A leucine on a surface loop sits in the middle of this site on a bacterial sulfurtransferase of the TusA family, and both chains of the starting antibody Fv close around it. Nothing here is measured experimentally: the structures and the effects on binding are all computational predictions.

Target sequence: MSSKDQTDSVKTAPSPSVEAATLVPDVRLDAGLSGCGELTLLIFQAMKQLAPGQTLEVLAYDLAASVDIPAWCRQTRNSLLITDLATRPQRFVIQKQR

Starting Fv: VH: QVQLQQSRAELARPGASVKMSCKASGYTFDIYLIQWVKQRPGQALEWIGYILNVGDFTKNNQKFKDKATLTADKSSSTAYMQLSSLTSDDSAVYYCARHYSSDLYWGQGTTLTVSS VL: DIVLTQSPAILSVTPGDSVSLSCRASQSIRSFLHWYQQRSHESPRLLITYASTLQSGIPSRFSGNGSGTDFTLNINSVETEDFGMYFCQQSSSYPLTFGGGTKLEIK

Structure prediction before any mutation:
Amino acid sequence: MSSKDQTDSVKTAPSPSVEAATLVPDVRLDAGLSGCGELTLLIFQAMKQLAPGQTLEVLAYDLAASVDIPAWCRQTRNSLLITDLATRPQRFVIQKQR
Amino acid sequence: QVQLQQSRAELARPGASVKMSCKASGYTFDIYLIQWVKQRPGQALEWIGYILNVGDFTKNNQKFKDKATLTADKSSSTAYMQLSSLTSDDSAVYYCARHYSSDLYWGQGTTLTVSS
Amino acid sequence: DIVLTQSPAILSVTPGDSVSLSCRASQSIRSFLHWYQQRSHESPRLLITYASTLQSGIPSRFSGNGSGTDFTLNINSVETEDFGMYFCQQSSSYPLTFGGGTKLEIK
């Protein structure tokens, strides 16, 4: 019985070392060496490829992404599900709401 | 494993148009940028613009706004650049490049010769 | 447009020498400066991103430093395969621009 099929209805937000809820994104964007002003434009264009409820993974090399992407998600009312600032490039997962 | 294969060398007359291609393989991302760069013999690189591989968003260097038109076909993983109203100044090697991970992968270049 | 000025235009050295190549921006580009090598008749090769990040597969004798407007590419103990052109490129603002290059040649 090595299955990880646990019904964790009470599970809180993942702690740093927990991988119990692995998210597989529907679409992946590599933003390249784009500066911060371009990053949100690229995310906007990529989101056009998604249906509501689908997820976009964004790899961002500009360190300002840690400020710009959360702000963009709030302004556009899209959900920021994952923020991984410890990796290079930084990794973000956004869920399209509408 | 990422590769960019560019179309063959072109020879053209002044005033003509040419369309060159850049086919990406080794794909690991659904949406990425294809950059286009010009290099005349013995000269520095000039950035022409980029296009998203999904074909409907570009950013162009104003210097090339009326010279180069960028398009892409996601289904064939191919980006295109059309150069119009050719002059001898358009004789150069043209590169496409793609970001992958923290690296930039280059095509082998397409040489354009515009004979006067 | 942001102008990148590289110096010297030509640097003649003997293998084993250590060299520094300069790139100066006409305005602050923070650390959005990248270095390329181009050998004769080849496509450019990315060496350094964001002023100081060494790319995978690039020998550790290459290093970069700087921020703002002044940037340096260092080659410690030049090897024969290092001769060729070196370009800096900025991605701080559009249009993206390249420096005029430094030719590293054998003395």

Heavy- and light-chain residues carry the prefixes H: and L:, and target residues carry none. Numbering runs sequentially along each chain rather than following an antibody scheme. The central leucine is Leu33. Around it lie a strand containing Val27 to Asp30, a helix bearing Glu38, Leu42 and Gln45, and a loop with Tyr61 and Asp62. Each variant is built on, and compared with, the best design so far, called the template.

The first mutation, H:p.Leu52Thr, shortens a CDR-H2 leucine that rests against Leu42 and Gln45 on the helix. The modelled interaction gets much weaker, and the starting design remains the template. The complex cannot be placed with confidence, so there are no new contacts to interpret. Threonine is shorter and more polar, and may be a poor cover for a hydrophobic patch of helix.

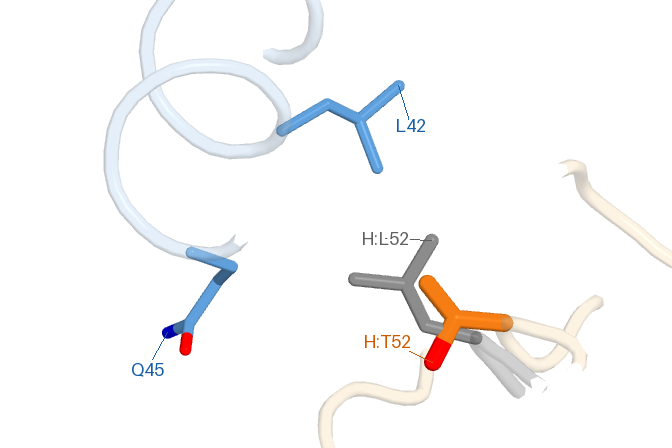
H:p.Leu52Thr is shown with target Leu42 and Gln45, with the old side chain in gray, the new one in orange and target residues in blue. Dashes in these pictures mark polar contacts in a single prediction; the discussion ignores those that don't recur across predictions.

In CDR-H3, H:p.Tyr100Asn replaces a ring that only grazes Asp30 and Tyr61. Predicted binding is stronger, and this variant becomes the template. The asparagine itself just brushes Asp30, while H:Phe57 gains contact with Leu41. These contacts do not clearly explain the gain, though a compact polar residue may fit beside the charged strand more easily than a bulky ring.

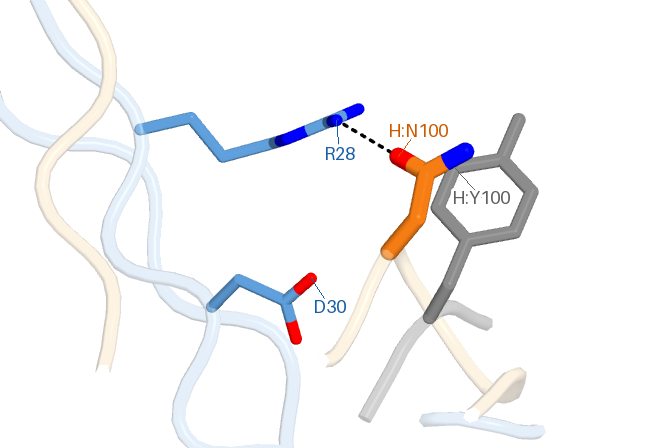
H:p.Tyr100Asn is shown with target Arg28 and Asp30.

Two positions along, H:p.Ser102Gly removes a side chain from a residue that, in this template, hardly meets Tyr61. The mutation is expected to help and is carried forward. The glycine backbone hydrogen-bonds to Tyr61, and H:His99 settles against the same ring. Farther away, H:Phe29 gains a backbone hydrogen bond with Arg28, and H:Lys59 a salt bridge with Glu38. Glycine's small size and conformational freedom probably let the loop approach more closely.

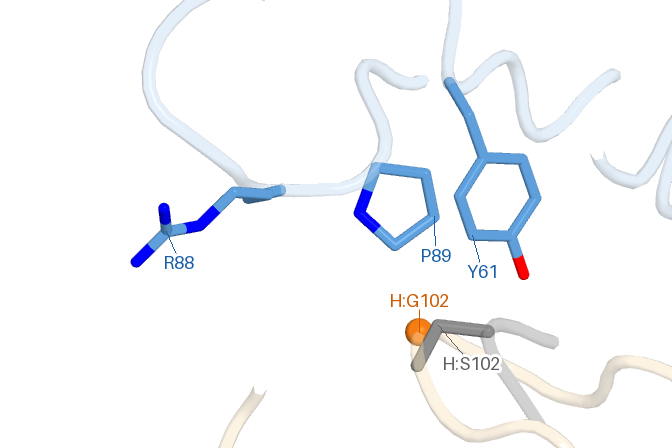
H:p.Ser102Gly is shown with target Tyr61, Arg88 and Pro89.

By now H:Asn100 forms a hydrogen bond to Arg28, and H:p.Asn100Gln lengthens it by a methylene group. The variant is predicted to bind more weakly, so asparagine stays. Glutamine misses Arg28 and only skims Asp30 and Tyr61, much as tyrosine does. The hydrogen bonds from H:Ser101 and the H:Phe29 backbone to Arg28 also disappear, although H:Phe29 gains other contacts along the strand. Since asparagine outperforms both longer residues, reach seems to matter as much as polarity.

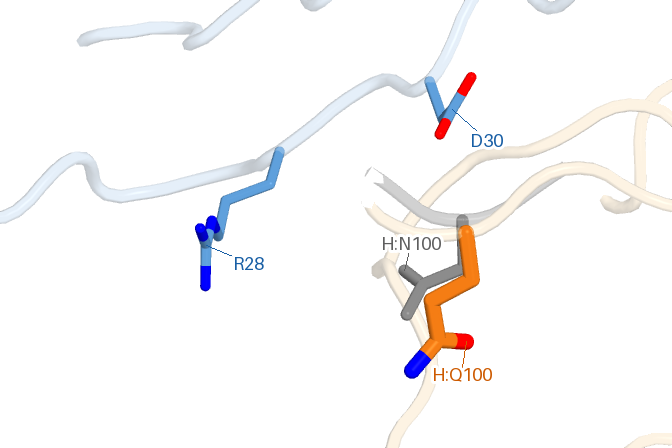
H:p.Asn100Gln is shown with target Arg28 and Asp30.

H:p.Ile31Phe enlarges a CDR-H1 residue that nestles among Val27, Leu29, Ala46 and Gln49 while its backbone pairs with Arg28 and Asp30. This is predicted to be harmful, and the template is unchanged. Phenylalanine keeps those interactions and also reaches Leu50 and Leu56, but H:Phe29 and H:Ser101 again lose their hydrogen bonds to Arg28. The ring may shift the neighbouring loops as it enters the groove between strand and helix. Touching more residues does not guarantee a better fit.

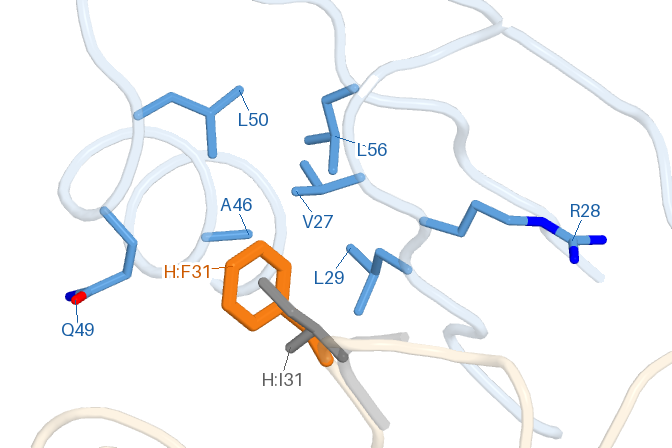
H:p.Ile31Phe is shown with target Val27, Arg28, Leu29, Ala46, Gln49, Leu50 and Leu56.

H:p.Ser101His alters a CDR-H3 serine that hydrogen-bonds to Arg28 and, through its backbone, to Asp30. The modelled interaction gets weaker, and serine is retained. Histidine preserves the bond to Asp30 and leans on Leu59, but loses the bond to Arg28, as does the H:Phe29 backbone. The new contact apparently cannot replace what a small hydroxyl provides here.

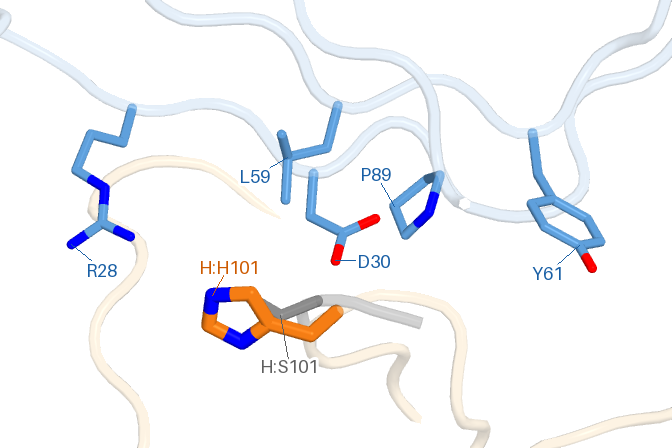
H:p.Ser101His is shown with target Arg28, Asp30, Leu59, Tyr61 and Pro89.

The next variant combines H:p.Phe29Arg with H:p.Tyr50Ala. The CDR-H1 phenylalanine pairs with Arg28 backbone to backbone, and the CDR-H2 tyrosine hydrogen-bonds to Glu38 and lies against Leu42. Together the mutations are predicted to be helpful, and both enter the template. H:Arg29 keeps the backbone bond, which needs no particular side chain. H:Ala50 has no stable contact, but H:Phe57 now reaches Leu42. Arginine may suit the vicinity of acidic Asp26, or removing the tyrosine may make room for H:Phe57. Neither mutation is tested alone, so the credit cannot be divided.

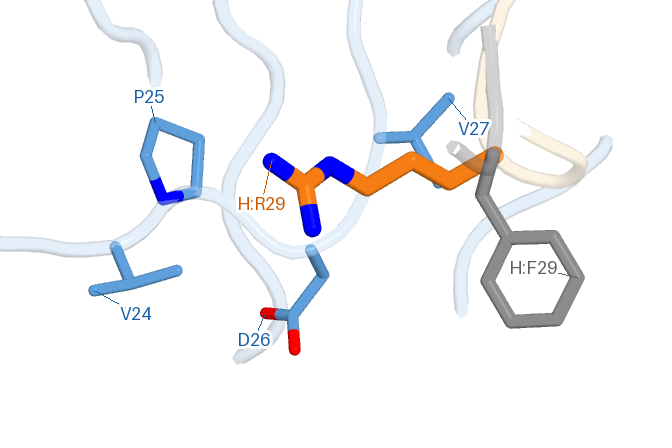
H:p.Phe29Arg is shown with target Val24, Pro25, Asp26 and Val27.

H:p.Leu52Asp puts a negative charge in place of the leucine lying against Leu42 and Gln45. It is expected to hurt and is not kept. Aspartate makes no lasting contact with the target, and a new hydrogen bond from L:Tyr50 to the Asp62 backbone does not compensate. Taken with the threonine result, this suggests that the position prefers a sizeable nonpolar side chain to a short polar one.

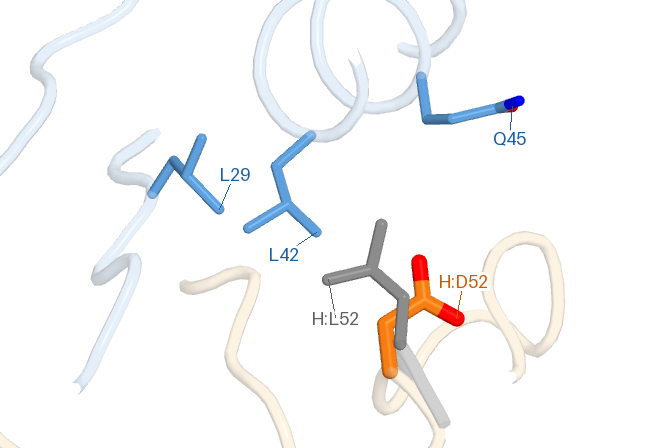
H:p.Leu52Asp is shown with target Leu29, Leu42 and Gln45.

Back in CDR-H1, H:p.Asp30Glu is paired with H:p.Tyr32Arg. The binder's aspartate forms a salt bridge with Arg28, while the tyrosine lightly touches target Asp30. Predicted binding is far weaker, and neither mutation is kept. Glutamate maintains the salt bridge and lies along Arg28. The new arginine contacts Asp30 but brings its positive charge close to Arg28, and H:Asn100 loses its hydrogen bond there. Charge repulsion is a plausible cause, although the longer glutamate could also contribute.

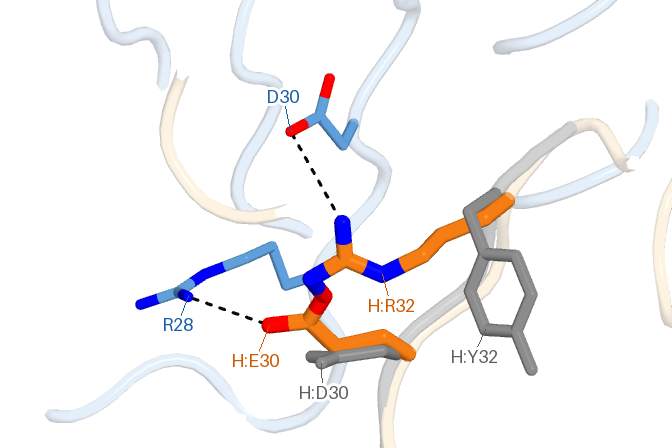
H:p.Asp30Glu and H:p.Tyr32Arg are shown with target Arg28 and Asp30.

On the light chain, L:p.Phe32Tyr adds a hydroxyl to a CDR-L1 ring that sits against Asp62. The variant is predicted to bind more tightly and becomes the template. Tyrosine hydrogen-bonds to Asp62 and also contacts Gly35 and Cys36. Elsewhere, L:Leu46 joins the residues around Leu33, while H:Leu52 slips away from Gln45. The likely benefit is that the carboxylate gains a hydrogen-bond donor while the ring's contact is preserved.

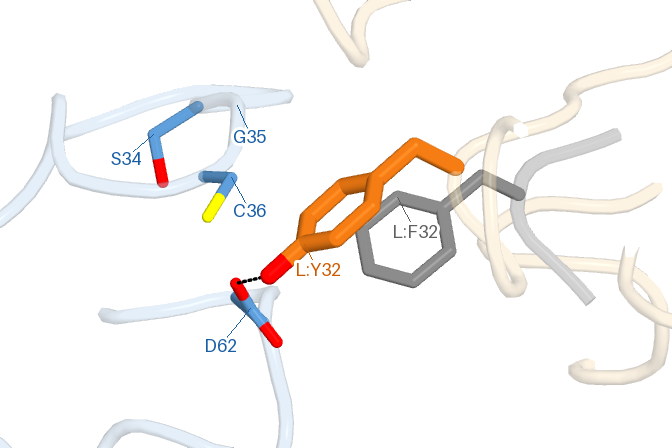
L:p.Phe32Tyr is shown with target Ser34, Gly35, Cys36 and Asp62.

H:p.Gly102Ile introduces a branched side chain where the glycine backbone bonds to Tyr61. Modelled binding weakens, so glycine remains. Isoleucine finds no consistent contact. The H:Ser101 backbone takes over bonding to Tyr61, but H:Arg29 and H:Asn100 lose their hydrogen bonds to Arg28, and relief of a close like-charge pairing between H:Arg98 and Arg28 is not enough to offset this. As with serine, a side chain here seems to hinder the loop's fit.

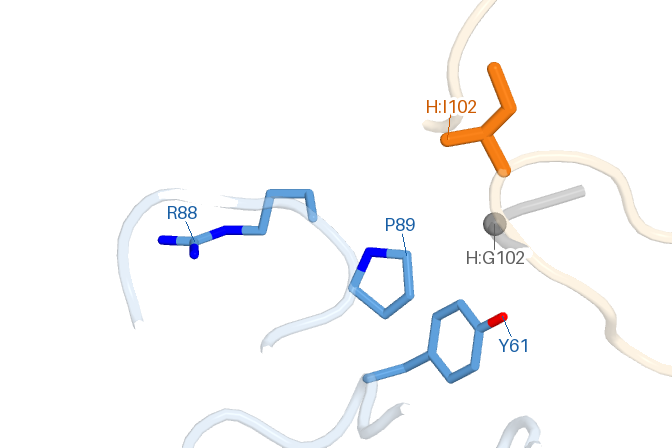
H:p.Gly102Ile is shown with target Tyr61, Arg88 and Pro89.

In CDR-L3, L:p.Ser91Asn changes a serine that only brushes the loop from Leu33 to Cys36. Predicted binding stays about the same, and so the template keeps serine. Asparagine hydrogen-bonds to the backbones of Leu33 and Ser34 and touches Gly35. Such bonds may do little more than repay the cost of taking polar groups out of water.

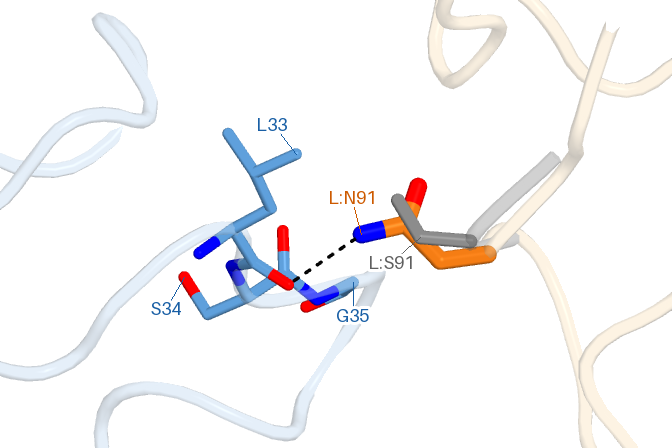
L:p.Ser91Asn is shown with target Leu33, Ser34 and Gly35.

L:p.Thr49Leu modifies a framework residue in contact with Leu33. It is predicted to be harmless but brings no advantage, and is not adopted. Leucine contacts Tyr61 instead. H:Leu33, H:Gln35 and H:Leu52 gain contacts with the central loop and helix, while H:Arg29, H:Phe57 and L:Tyr32 each give one up. The gains and losses appear to cancel.

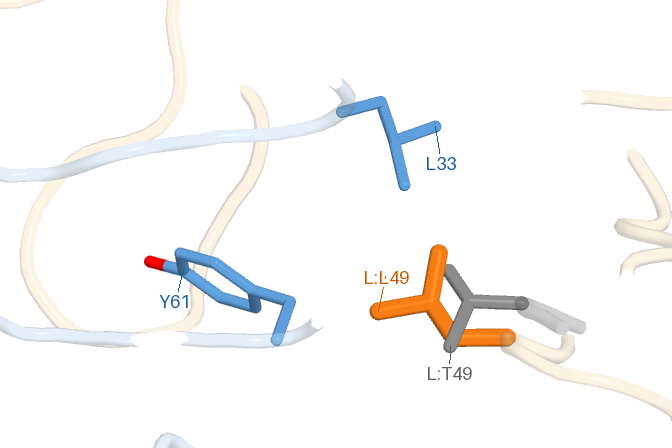
L:p.Thr49Leu is shown with target Leu33 and Tyr61.

Next door in CDR-L2, L:p.Tyr50Phe removes the hydroxyl from a tyrosine that lies against Leu33, Tyr61 and Asp62 and hydrogen-bonds to the Ser34 backbone. The mutation is expected to hurt, and tyrosine stays. Phenylalanine keeps the ring contacts but cannot make the hydrogen bond. L:Ser91 gains a bond to the Leu33 backbone, yet L:Leu46 leaves Leu33 and H:Arg29 loses its pairing with Arg28. The hydroxyl probably helps hold the central loop in position.

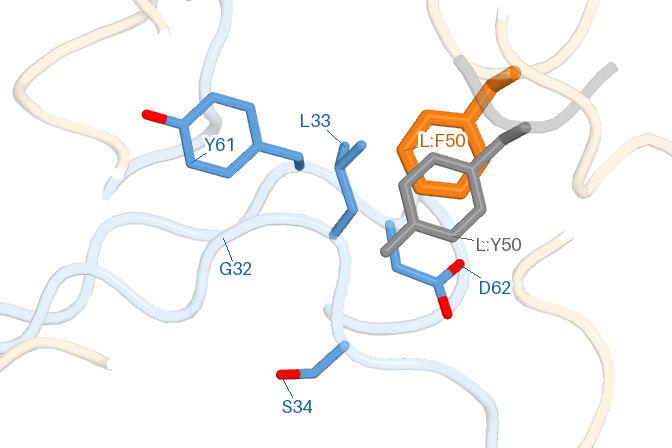
L:p.Tyr50Phe is shown with target Gly32, Leu33, Ser34, Tyr61 and Asp62.

L:p.Arg30Asn takes the charge off a CDR-L1 residue in marginal contact with Cys36. The modelled interaction is essentially unchanged, and the template stands. Asparagine has no persistent contact, which suggests that the arginine contributes little.

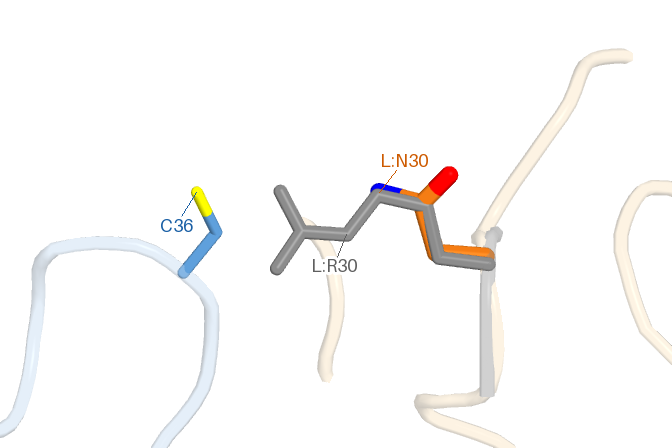
L:p.Arg30Asn is shown with target Cys36.

L:p.Arg30Met replaces the same arginine, at the fringe of Cys36, with a flexible nonpolar residue. Predicted binding is neither stronger nor weaker to any real degree, so arginine remains. Methionine does settle against Cys36, but with charged, polar and nonpolar residues faring alike, this position appears peripheral.

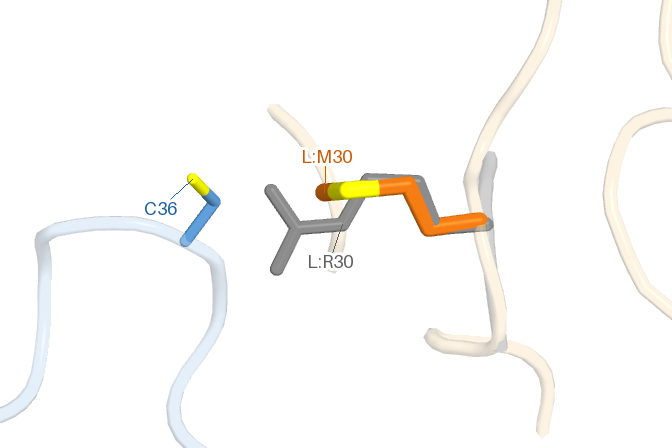
L:p.Arg30Met is shown with target Cys36.

H:p.Gly102Phe and L:p.Ser91Met together enlarge the glycine that bonds to Tyr61 and the serine that skims the central loop. The variant is predicted to bind far more weakly and is set aside. Methionine contacts Leu33, but phenylalanine finds no stable partner and the glycine's bond to Tyr61 is gone. H:Asn100 and H:Ser101 both lose their bonds to Arg28, even as H:Arg98 trades its proximity to Arg28 for a salt bridge with Asp30. The earlier results at H:102 make phenylalanine the likelier cause, though methionine is not tested separately.

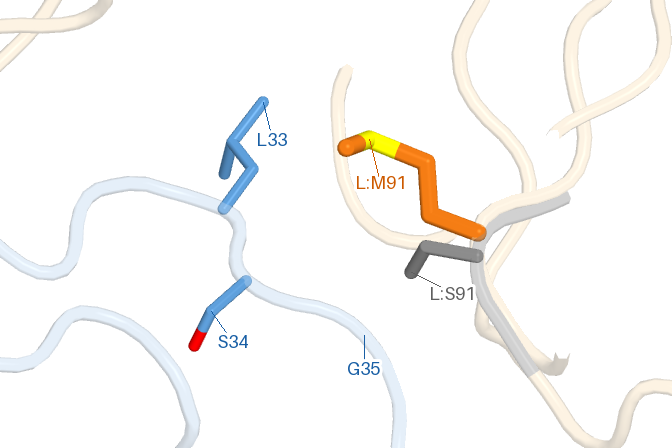
L:p.Ser91Met is shown with target Leu33, Ser34 and Gly35.

The best design overall carries H:p.Phe29Arg, H:p.Tyr50Ala, H:p.Tyr100Asn, H:p.Ser102Gly and L:p.Phe32Tyr. Its predicted binding is much stronger than that of the starting Fv, and its interface is modelled with confidence.

Final Fv: VH: QVQLQQSRAELARPGASVKMSCKASGYTRDIYLIQWVKQRPGQALEWIGAILNVGDFTKNNQKFKDKATLTADKSSSTAYMQLSSLTSDDSAVYYCARHNSGDLYWGQGTTLTVSS VL: DIVLTQSPAILSVTPGDSVSLSCRASQSIRSYLHWYQQRSHESPRLLITYASTLQSGIPSRFSGNGSGTDFTLNINSVETEDFGMYFCQQSSSYPLTFGGGTKLEIK

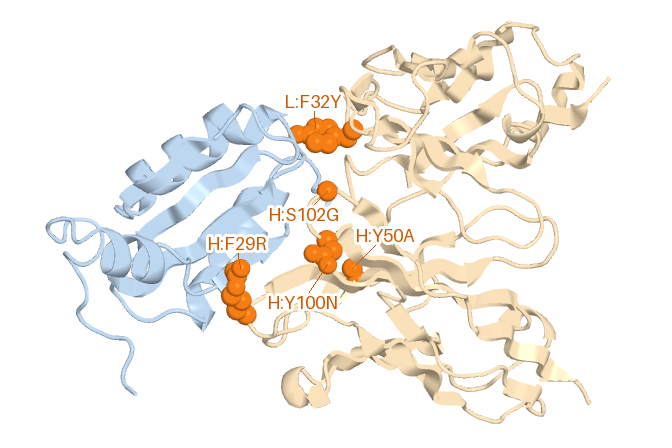
The whole final complex is shown with the target in pale blue, the binder in pale orange and the side chains that differ from the start as orange spheres.

Along the target's strand, the predictions favor backbone pairing from H:29 and H:31, with isoleucine at H:31 in the groove beside Val27, Leu29 and Ala46. Arg28 is best served by short acidic or polar partners: H:Asp30, H:Asn100 and H:Ser101. Glycine is preferred at H:102, where the backbone meets Tyr61. On the helix, H:Leu33 and H:Phe57 cover Leu42, and leucine remains the favored residue at H:52 even though it has no firm contact in the final model.

Target Leu33 is enclosed by H:His99, L:His34, L:Leu46, L:Thr49 and L:Tyr50. Beside it, the predictions favor tyrosines at L:32 and L:50, whose rings provide contact while their hydroxyls reach Asp62 and the Ser34 backbone. L:30 is tolerant, as are L:49 and L:91 for the single substitutions tried. The predictions argue against extra bulk at H:31 and H:100 to H:102, against short polar residues at H:52 and, less certainly, against more positive charge near Arg28. Above all, they disfavor new contacts that come at the expense of the hydrogen bonds around that arginine.